Student: The target is the eukaryotic molybdopterin synthase sulfur carrier subunit.

Target sequence: MVPWCQVEVLYFAKSAEIAGVRSETISVPQEIKALQLWKEIESRHPGLADVKNQVIFAVRQEYVELGDQLLLLQPGDEIAIIPPISGG

Starting minibinder: SANLSPEEKAEIKKESKKELKKIKKELKKVKKDEEFAALMIRALQLHNLVRDALGEKTKLFKQVVKVMKPMVKRHKPVFKRLIKRDRREHRNQ

Modelled complex:
């Protein structure tokens, strides 16, 4: 069984409105495919499915393409969901 | 997708070339982190549209990739500043 770790998900702008929180801690497998990590987040906030192709998905401040690439997460890693930001 | 007519593909190609030119022009002018992030999302959307509609082996797709590569290389300090600003605006909750 793959070890699990706690990571912090950060929601910006529209994604925070959809999630209803600005951040949250989730427990996920330490070894996880990028697309599966997105699906774990999406399962907690189903409205995020509507913006999946309109957001930047970043792990440790680095862009990650949603696909079959395996991520090696560490406790406290930050997952950022960054949608288009409208200037006010 | 595989079911697009030749006419639909031609229209997507025409509109995608226009969008790529706009992205390139705006990238030269971008000053704010939020503007850069929004522009990167537009480039990703264009990348996915061209890949899915026209294919990865087309000249246009390769041109989109050439525009995106420097954006991807530049993005980390931008995202770091955006995350830091968001945390400061909401104070240590």
């Amino acid at each position: 069984m793959v070890p699990w770790c706690q990571v912090e998900v950060l929601y910006f702008a529209k994604s925070a409105e959809i999630a209803g929180v600005r951040s949250e801690t989730i427990s996920v497998p330490q070894e996880i495919k990028a697309l599966q990590l997105w699906k774990e987040i999406e399962s907690r906030h189903p409205g995020l499915a509507d913006v999946k192709n309109q957001v930047i998905f970043a792990v440790r401040q680095e862009y990650v393409e949603l696909g079959d690439q395996l991520l090696l997460l560490q406790p406290g890693d930050e997952i950022a969901i960054i949608p288009p930001i409208s200037g006010g | 997708s595989a079911n697009l007519s030749p006419e639909e593909k031609a229209e997507i190609k025409k509109e995608s070339k226009k969008e790529l030119k706009k992205i390139k022009k705006e990238l030269k002018k971008v000053k704010k982190d939020e503007e850069f992030a929004a522009l990167m999302i537009r480039a990703l959307q264009l990348h996915n549209l061209v890949r899915d509609a026209l294919g990865e082996k087309t000249k246009l797709f390769k041109q989109v990739v050439k525009v995106m590569k420097p954006m991807v290389k530049r993005h980390k300090p931008v995202f770091k500043r955006l995350i830091k600003r968001d945390r400061r605006e909401h104070r240590n909750q």

All structures and outcomes here come from computed predictions, not from measurements.

The first mutant is A38N, in the binder's helix 2, where Ala38 makes no lasting contact with the target. What happens?

Tutor: Computed binding goes up, and this becomes the baseline. Asn38 rests against the target's Pro84 and hydrogen bonds to the backbone of Ile85, which the binder's Leu82 now also touches. The amide probably helps by reaching an exposed loop backbone, something a methyl group cannot hydrogen bond to.

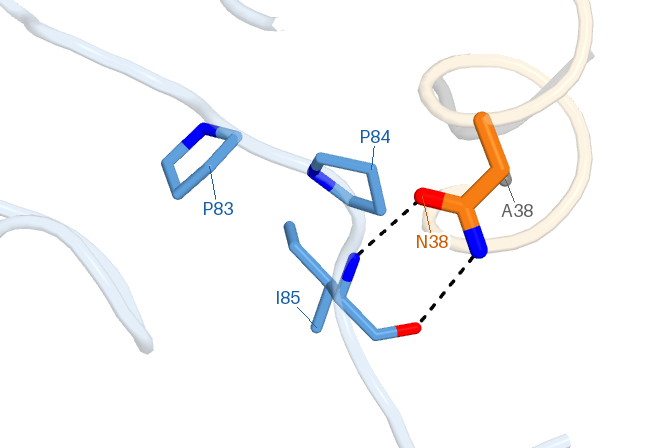
A38N, with the old side chain gray, the new one orange, and target residues Pro83, Pro84 and Ile85 blue. The close-ups each come from a single predicted structure, whose polar contacts are dashed; the discussion ignores those that don't recur across predictions.

Student: In helix 3, His75 lies against the target's Glu62 and Tyr63 and hydrogen bonds to the latter's backbone. What does H75F do?

Tutor: It sends computed binding sharply up and is carried forward. Phe75 gives up the hydrogen bond but reaches Ile56, Ala58 and Ile82 on the target's strands, while the binder's Phe79 shifts from the target's Ile56 to Phe12 and Ala80. This nonpolar patch likely suits a phenyl ring better than a polar imidazole.

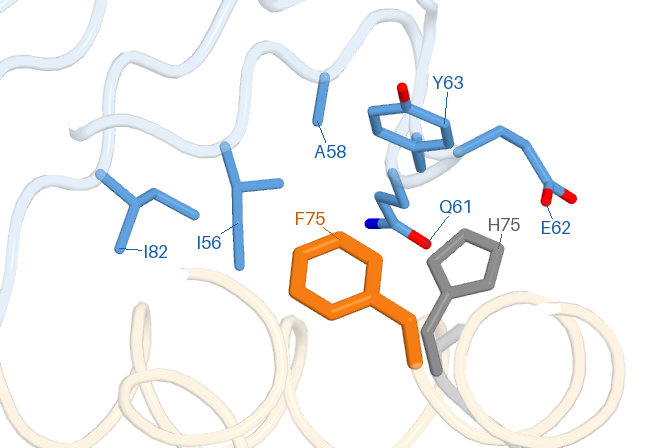
H75F with target residues Ile56, Ala58, Glu62, Tyr63 and Ile82.

Student: E34D shortens a helix 2 side chain that touches the target's Ile85 and Gly87. Does that matter?

Tutor: Computed binding hardly moves, so Glu34 stays. Asp34 still meets the target's Ile85, suggesting that the lost glycine contact contributes little.

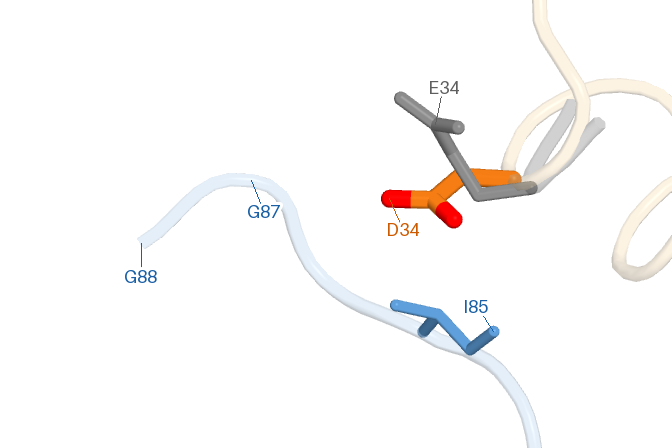
E34D beside target residues Ile85, Gly87 and Gly88.

Student: Ile41, in helix 2, sits among the target's Gln54, Ile56, Pro83 and Pro84. How does I41Y fare?

Tutor: Computed binding goes down steeply, and the baseline keeps Ile41. Tyr41 retains only the target's Gln54 and Pro84, and the binder's Glu34, Asn38 and Gln45 also lose contacts. The bulky ring probably fits poorly and disturbs how the helix sits.

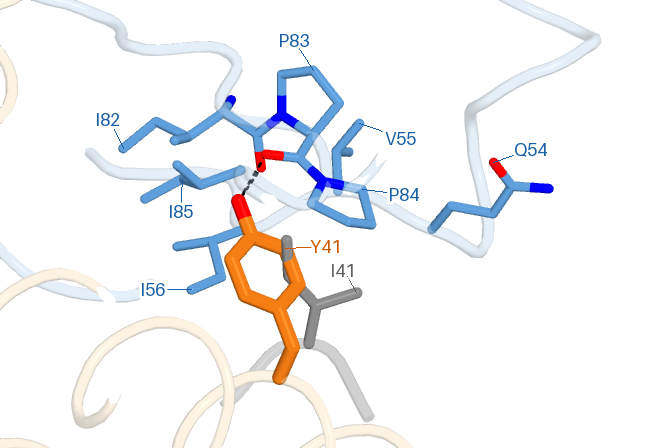
I41Y among target residues Gln54, Ile56, Pro83 and Pro84.

Student: What about E35A with L44I, both in helix 2? Glu35 has no stable partner on the target, while Leu44 touches the target's Ile56 and Tyr63.

Tutor: With this pair, computed binding goes up, and both join the baseline. Ala35 meets the target's Gly88, Ile44 keeps leucine's partners, and the binder's Ile41 gains the target's Val55. Removing a negative charge near the target's C-terminus may help, as may the reshaped packing, but neither mutation can be credited alone.

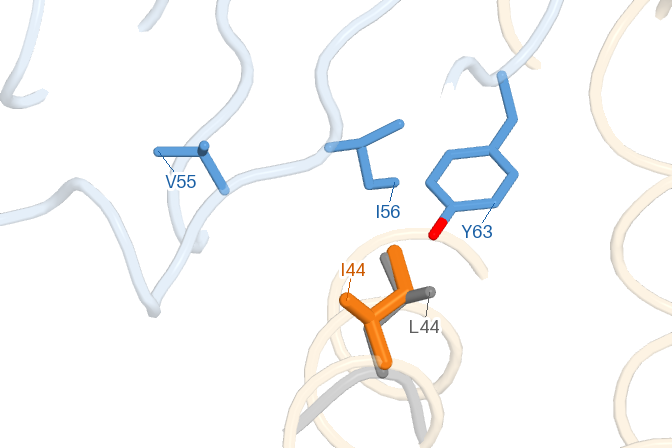
L44I with target residues Val55, Ile56 and Tyr63.

Student: Asp86, in helix 3, touches the target's Phe12 and forms a salt bridge with its Arg22. What comes of D86E?

Tutor: Computed binding is about the same, and Asp86 remains. Glutamate keeps both interactions, so either length seems able to place the charge.

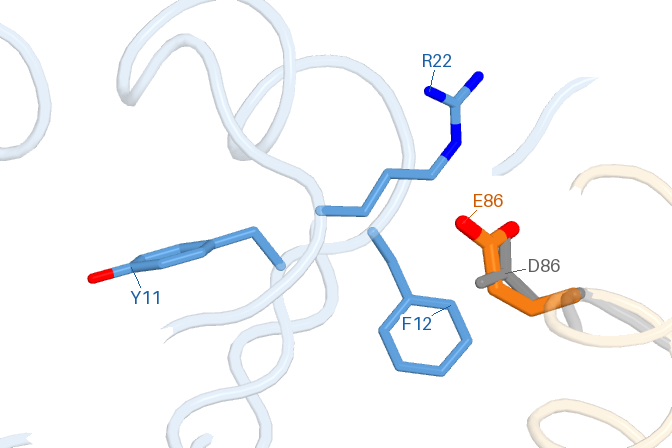
D86E near target residues Tyr11, Phe12 and Arg22.

Student: The next mutant combines K32Q and Q45Y. Lys32, in a binder loop, grazes the target's Gly87. Gln45, in helix 2, touches the target's Asn53 and hydrogen bonds to its backbone.

Tutor: Together they leave computed binding level, and neither is kept. Gln32 has no persistent contact, and Tyr45 lies against the target's Asn53 without the hydrogen bond. Ring packing may compensate, though the pairing obscures each mutation's effect.

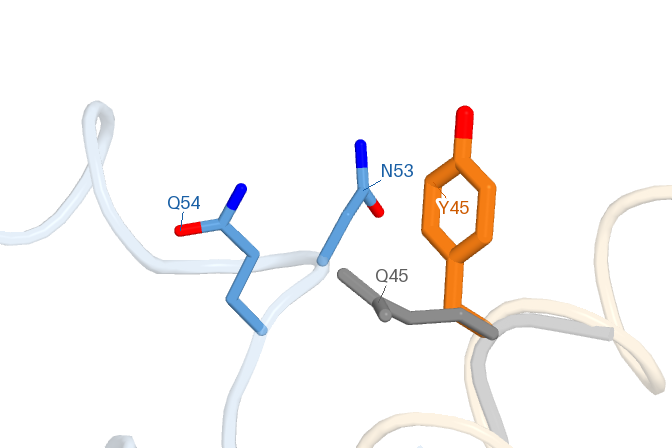
Q45Y beside target residues Asn53 and Gln54.

Student: And A37L with I83F? Ala37, in helix 2, only brushes the target's Ile56, and Ile83, in helix 3, rests on the target's Leu10.

Tutor: Computed binding holds steady, as does the baseline. Leu37 presses on the target's Ile56, and Phe83 stays on its Leu10. The binder's Leu82 changes partners, and its Arg87 loses a salt bridge to the target's Glu78, so gains and losses may cancel.

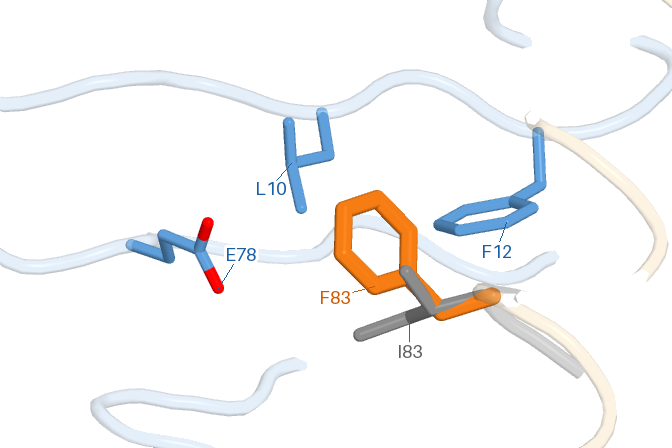
I83F with target residues Leu10, Phe12 and Glu78.

Student: Suppose that same alanine, just within reach of the target's Ile56, changes alone, as A37V?

Tutor: There is no real change in computed binding, so Ala37 stays. Val37 touches the target's Ile85, apparently too modest a contact to matter.

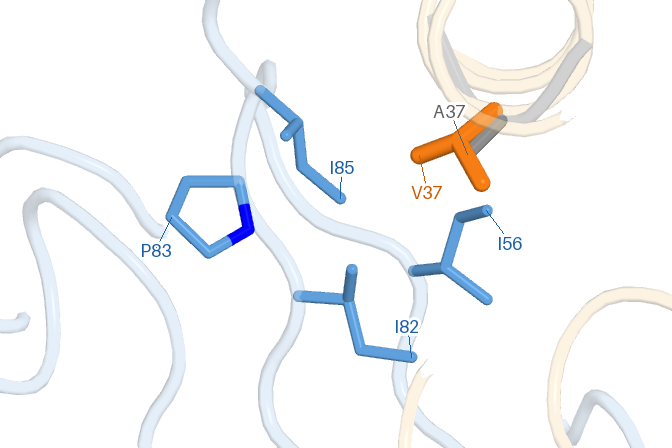
A37V among target residues Ile56, Ile82, Pro83 and Ile85.

Student: The baseline's Ala35 lies against the target's terminal Gly88. What does A35M give?

Tutor: Much the same computed binding, and it is not adopted. Met35 touches that glycine too, as the binder's Lys32 now does. A glycine at the chain's end probably offers a longer side chain little to bury.

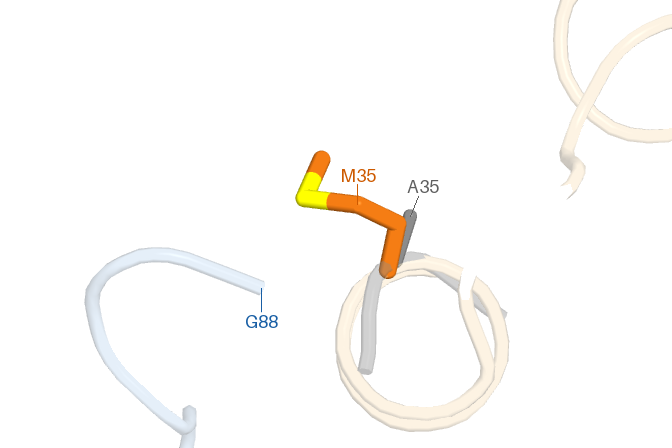
A35M beside target residue Gly88.

Student: Met68, in helix 3, makes only glancing contact with the target's Tyr63. How about M68L?

Tutor: Computed binding stays level, and Met68 is retained. Leu68 has no regular target contact, and the binder's Ile44 and Phe75 lose some packing. The contacts don't explain why those losses carry no clear cost.

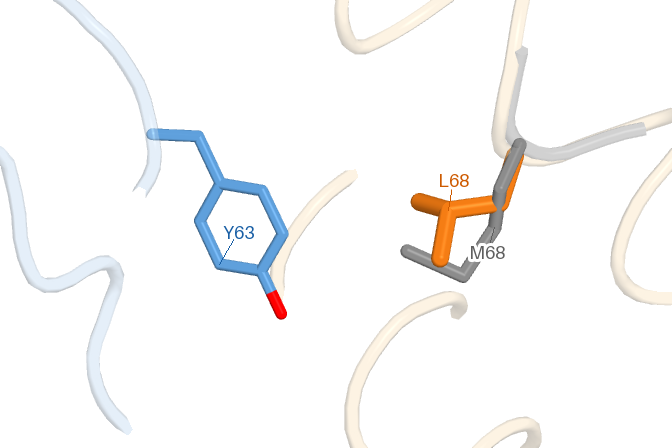
M68L near target residue Tyr63.

Student: Back at the binder's Ala37, which skims the target's Ile56, what happens with A37M?

Tutor: Computed binding is essentially unchanged, so the baseline stands. Met37 reaches the target's Ile56, Ile82 and Ile85, while the binder's Ile41 loses the target's Val55. As with leucine and valine, extra nonpolar contact here seems to bring no net benefit.

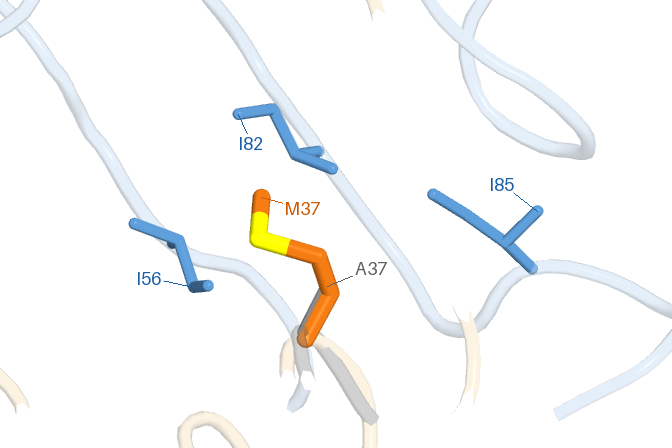
A37M with target residues Ile56, Ile82 and Ile85.

Student: Lys76, in helix 3, lies along the target's Gln61 and pairs with its Glu62. Does K76R change anything?

Tutor: Not appreciably in computed binding, and Lys76 stays. Arg76 keeps both interactions and adds a hydrogen bond to the target's Gln61. Such a bond may gain little because it replaces bonds to water.

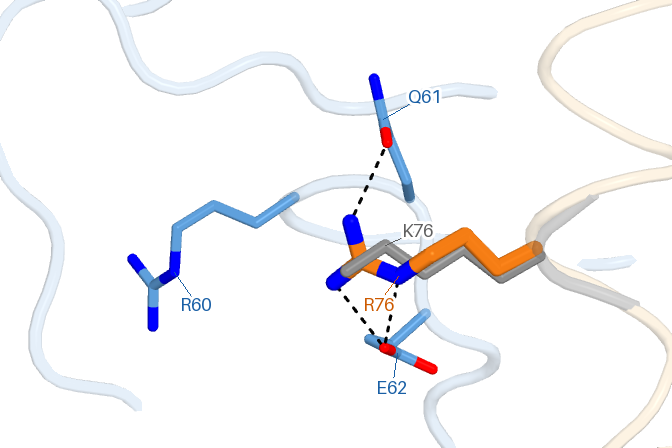
K76R beside target residues Arg60, Gln61 and Glu62.

Student: In the current baseline, Ile41 touches the target's Gln54, Val55, Ile56, Pro83 and Pro84. What does I41Y do in this setting?

Tutor: Computed binding again goes far down, so Ile41 remains. Tyr41 now hydrogen bonds to the target's backbone at Ile82 and Pro83, but the binder's Glu34, Ala35 and Asn38 lose packing against the target's tail. The ring likely disrupts that stretch, at a cost the new bonds cannot repay.

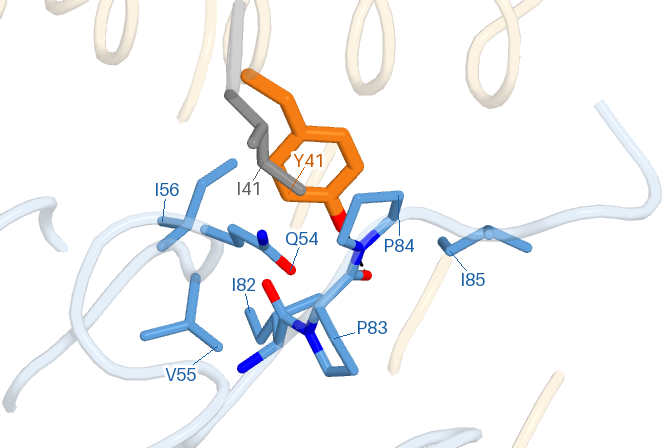
I41Y with target residues Gln54, Val55, Ile56, Ile82, Pro83 and Pro84.

Student: Met40, in helix 2, spans the target's Ile56 and Tyr63. What follows from M40V?

Tutor: Computed binding goes down, and the baseline keeps Met40. Val40 touches the target's Ile56 but misses Tyr63, and the binder's Ile41 and Phe75 lose some contacts. Valine is probably too short to span the site, and its branched shape is also less favorable in a helix.

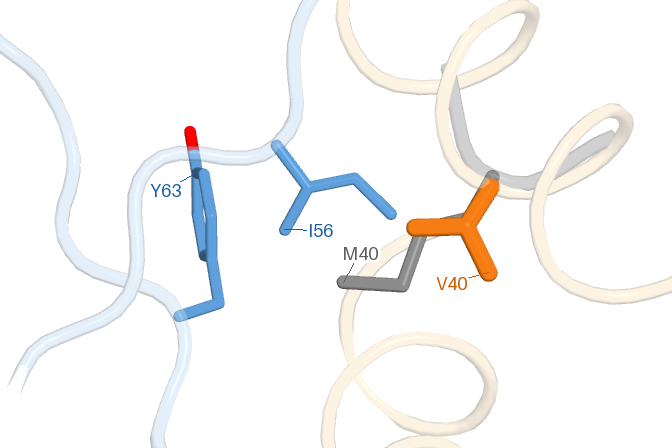
M40V beside target residues Ile56 and Tyr63.

Student: How does E34D fare together with F79L? Glu34 touches the target's Ile85, and Phe79, in helix 3, meets the target's Phe12, Gln61, Ala80 and Ile82.

Tutor: Computed binding comes out about even, and neither is carried forward. Both new side chains keep the old partners, with mixed gains and losses nearby. Since E34D alone was neutral earlier, leucine appears to be an adequate nonpolar substitute at position 79.

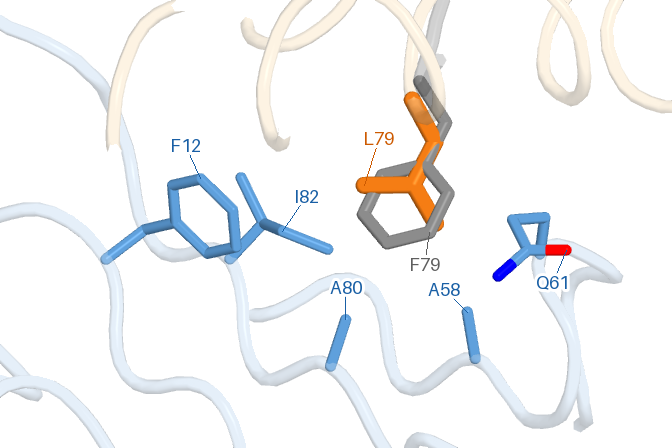
F79L among target residues Phe12, Ala58, Gln61, Ala80 and Ile82.

Student: What about K32H, where the binder's loop lysine lightly brushes the target's Gly87?

Tutor: Computed binding stays about where it was, and so Lys32 is kept. His32 makes no lasting contact, like glutamine before it, which suggests this position contributes little.

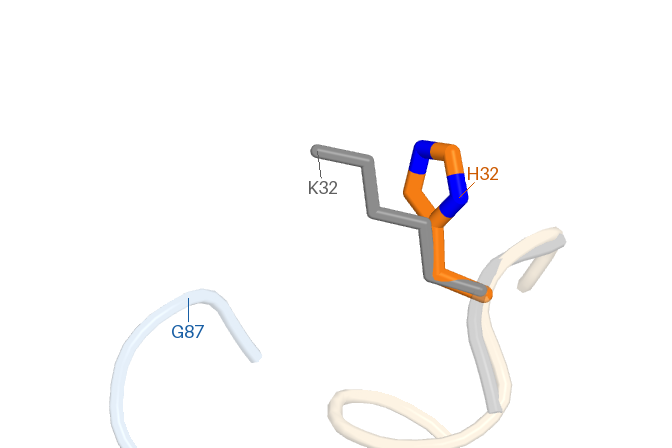
K32H near target residue Gly87.

Student: A35P puts proline where the binder's alanine meets the target's Gly88. What is the result?

Tutor: Little difference in computed binding, so Ala35 stays. Pro35 keeps the contact. Proline often breaks helices, but is probably tolerated here because it sits near the start of helix 2.

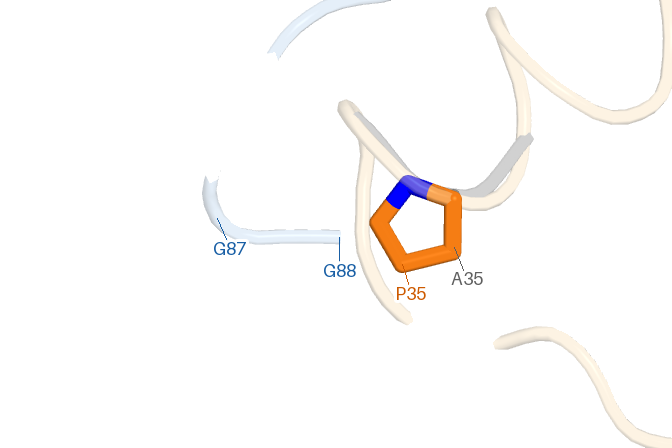
A35P beside target residues Gly87 and Gly88.

Student: Arg87, in helix 3, forms a salt bridge with the target's Glu78. What does reversing the charge with R87E do?

Tutor: It leaves computed binding roughly unchanged, and the baseline keeps Arg87. Glu87 loses the bridge and finds no stable partner. The bridge is perhaps exposed to water and worth little, with room for glutamate to turn away.

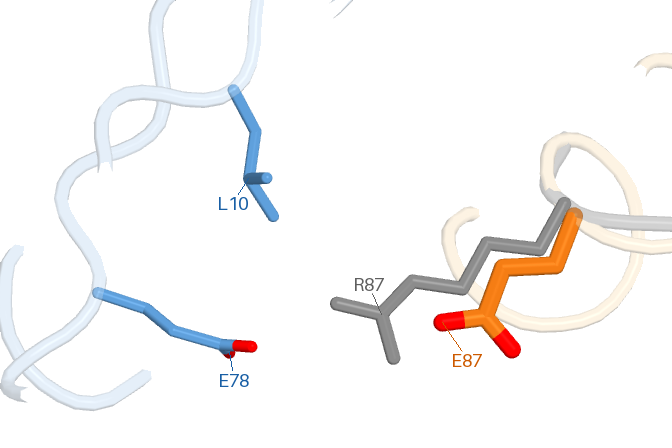
R87E with target residues Leu10 and Glu78.

Student: Which design comes out best overall?

Tutor: The one carrying E35A, A38N, L44I and H75F. Its computed binding is far above that of the start, and its interface is predicted with confidence.

Its sequence: SANLSPEEKAEIKKESKKELKKIKKELKKVKKDEAFANLMIRAIQLHNLVRDALGEKTKLFKQVVKVMKPMVKRFKPVFKRLIKRDRREHRNQ

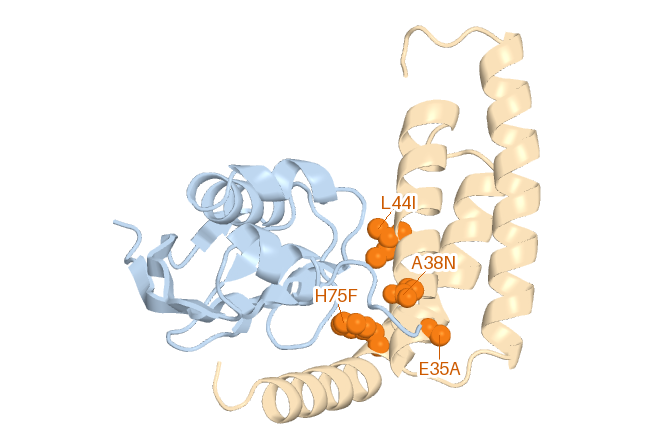
The whole final complex, with the target pale blue, the binder pale orange, and side chains that differ from the start as orange spheres.

Student: So what does this target want from a binder?

Tutor: The predictions favor a closely fitted nonpolar core, built from helices 2 and 3, over the target's Ile56, Ala58, Tyr63 and Ile82. On the binder, that means phenylalanine at 75, a compact isoleucine at 41 and the reach of methionine at 40, supported by nonpolar side chains at 44 and 79. They also favor asparagine at 38 to hydrogen bond with the backbone of the target's tail, and the binder's Ala35 and Ile44 taken as a pair.

Around that core, the predictions accept lysine or arginine at binder position 76, facing the target's Glu62, and either acid at 86, facing its Arg22. Binder positions 32, 34, 37, 68 and 87 tolerate the substitutions tried without clear gain. What the predictions disfavor is crowding position 41 with tyrosine or shortening position 40 to valine. Added contacts alone do not ensure that computed binding goes up, especially when neighboring residues lose theirs.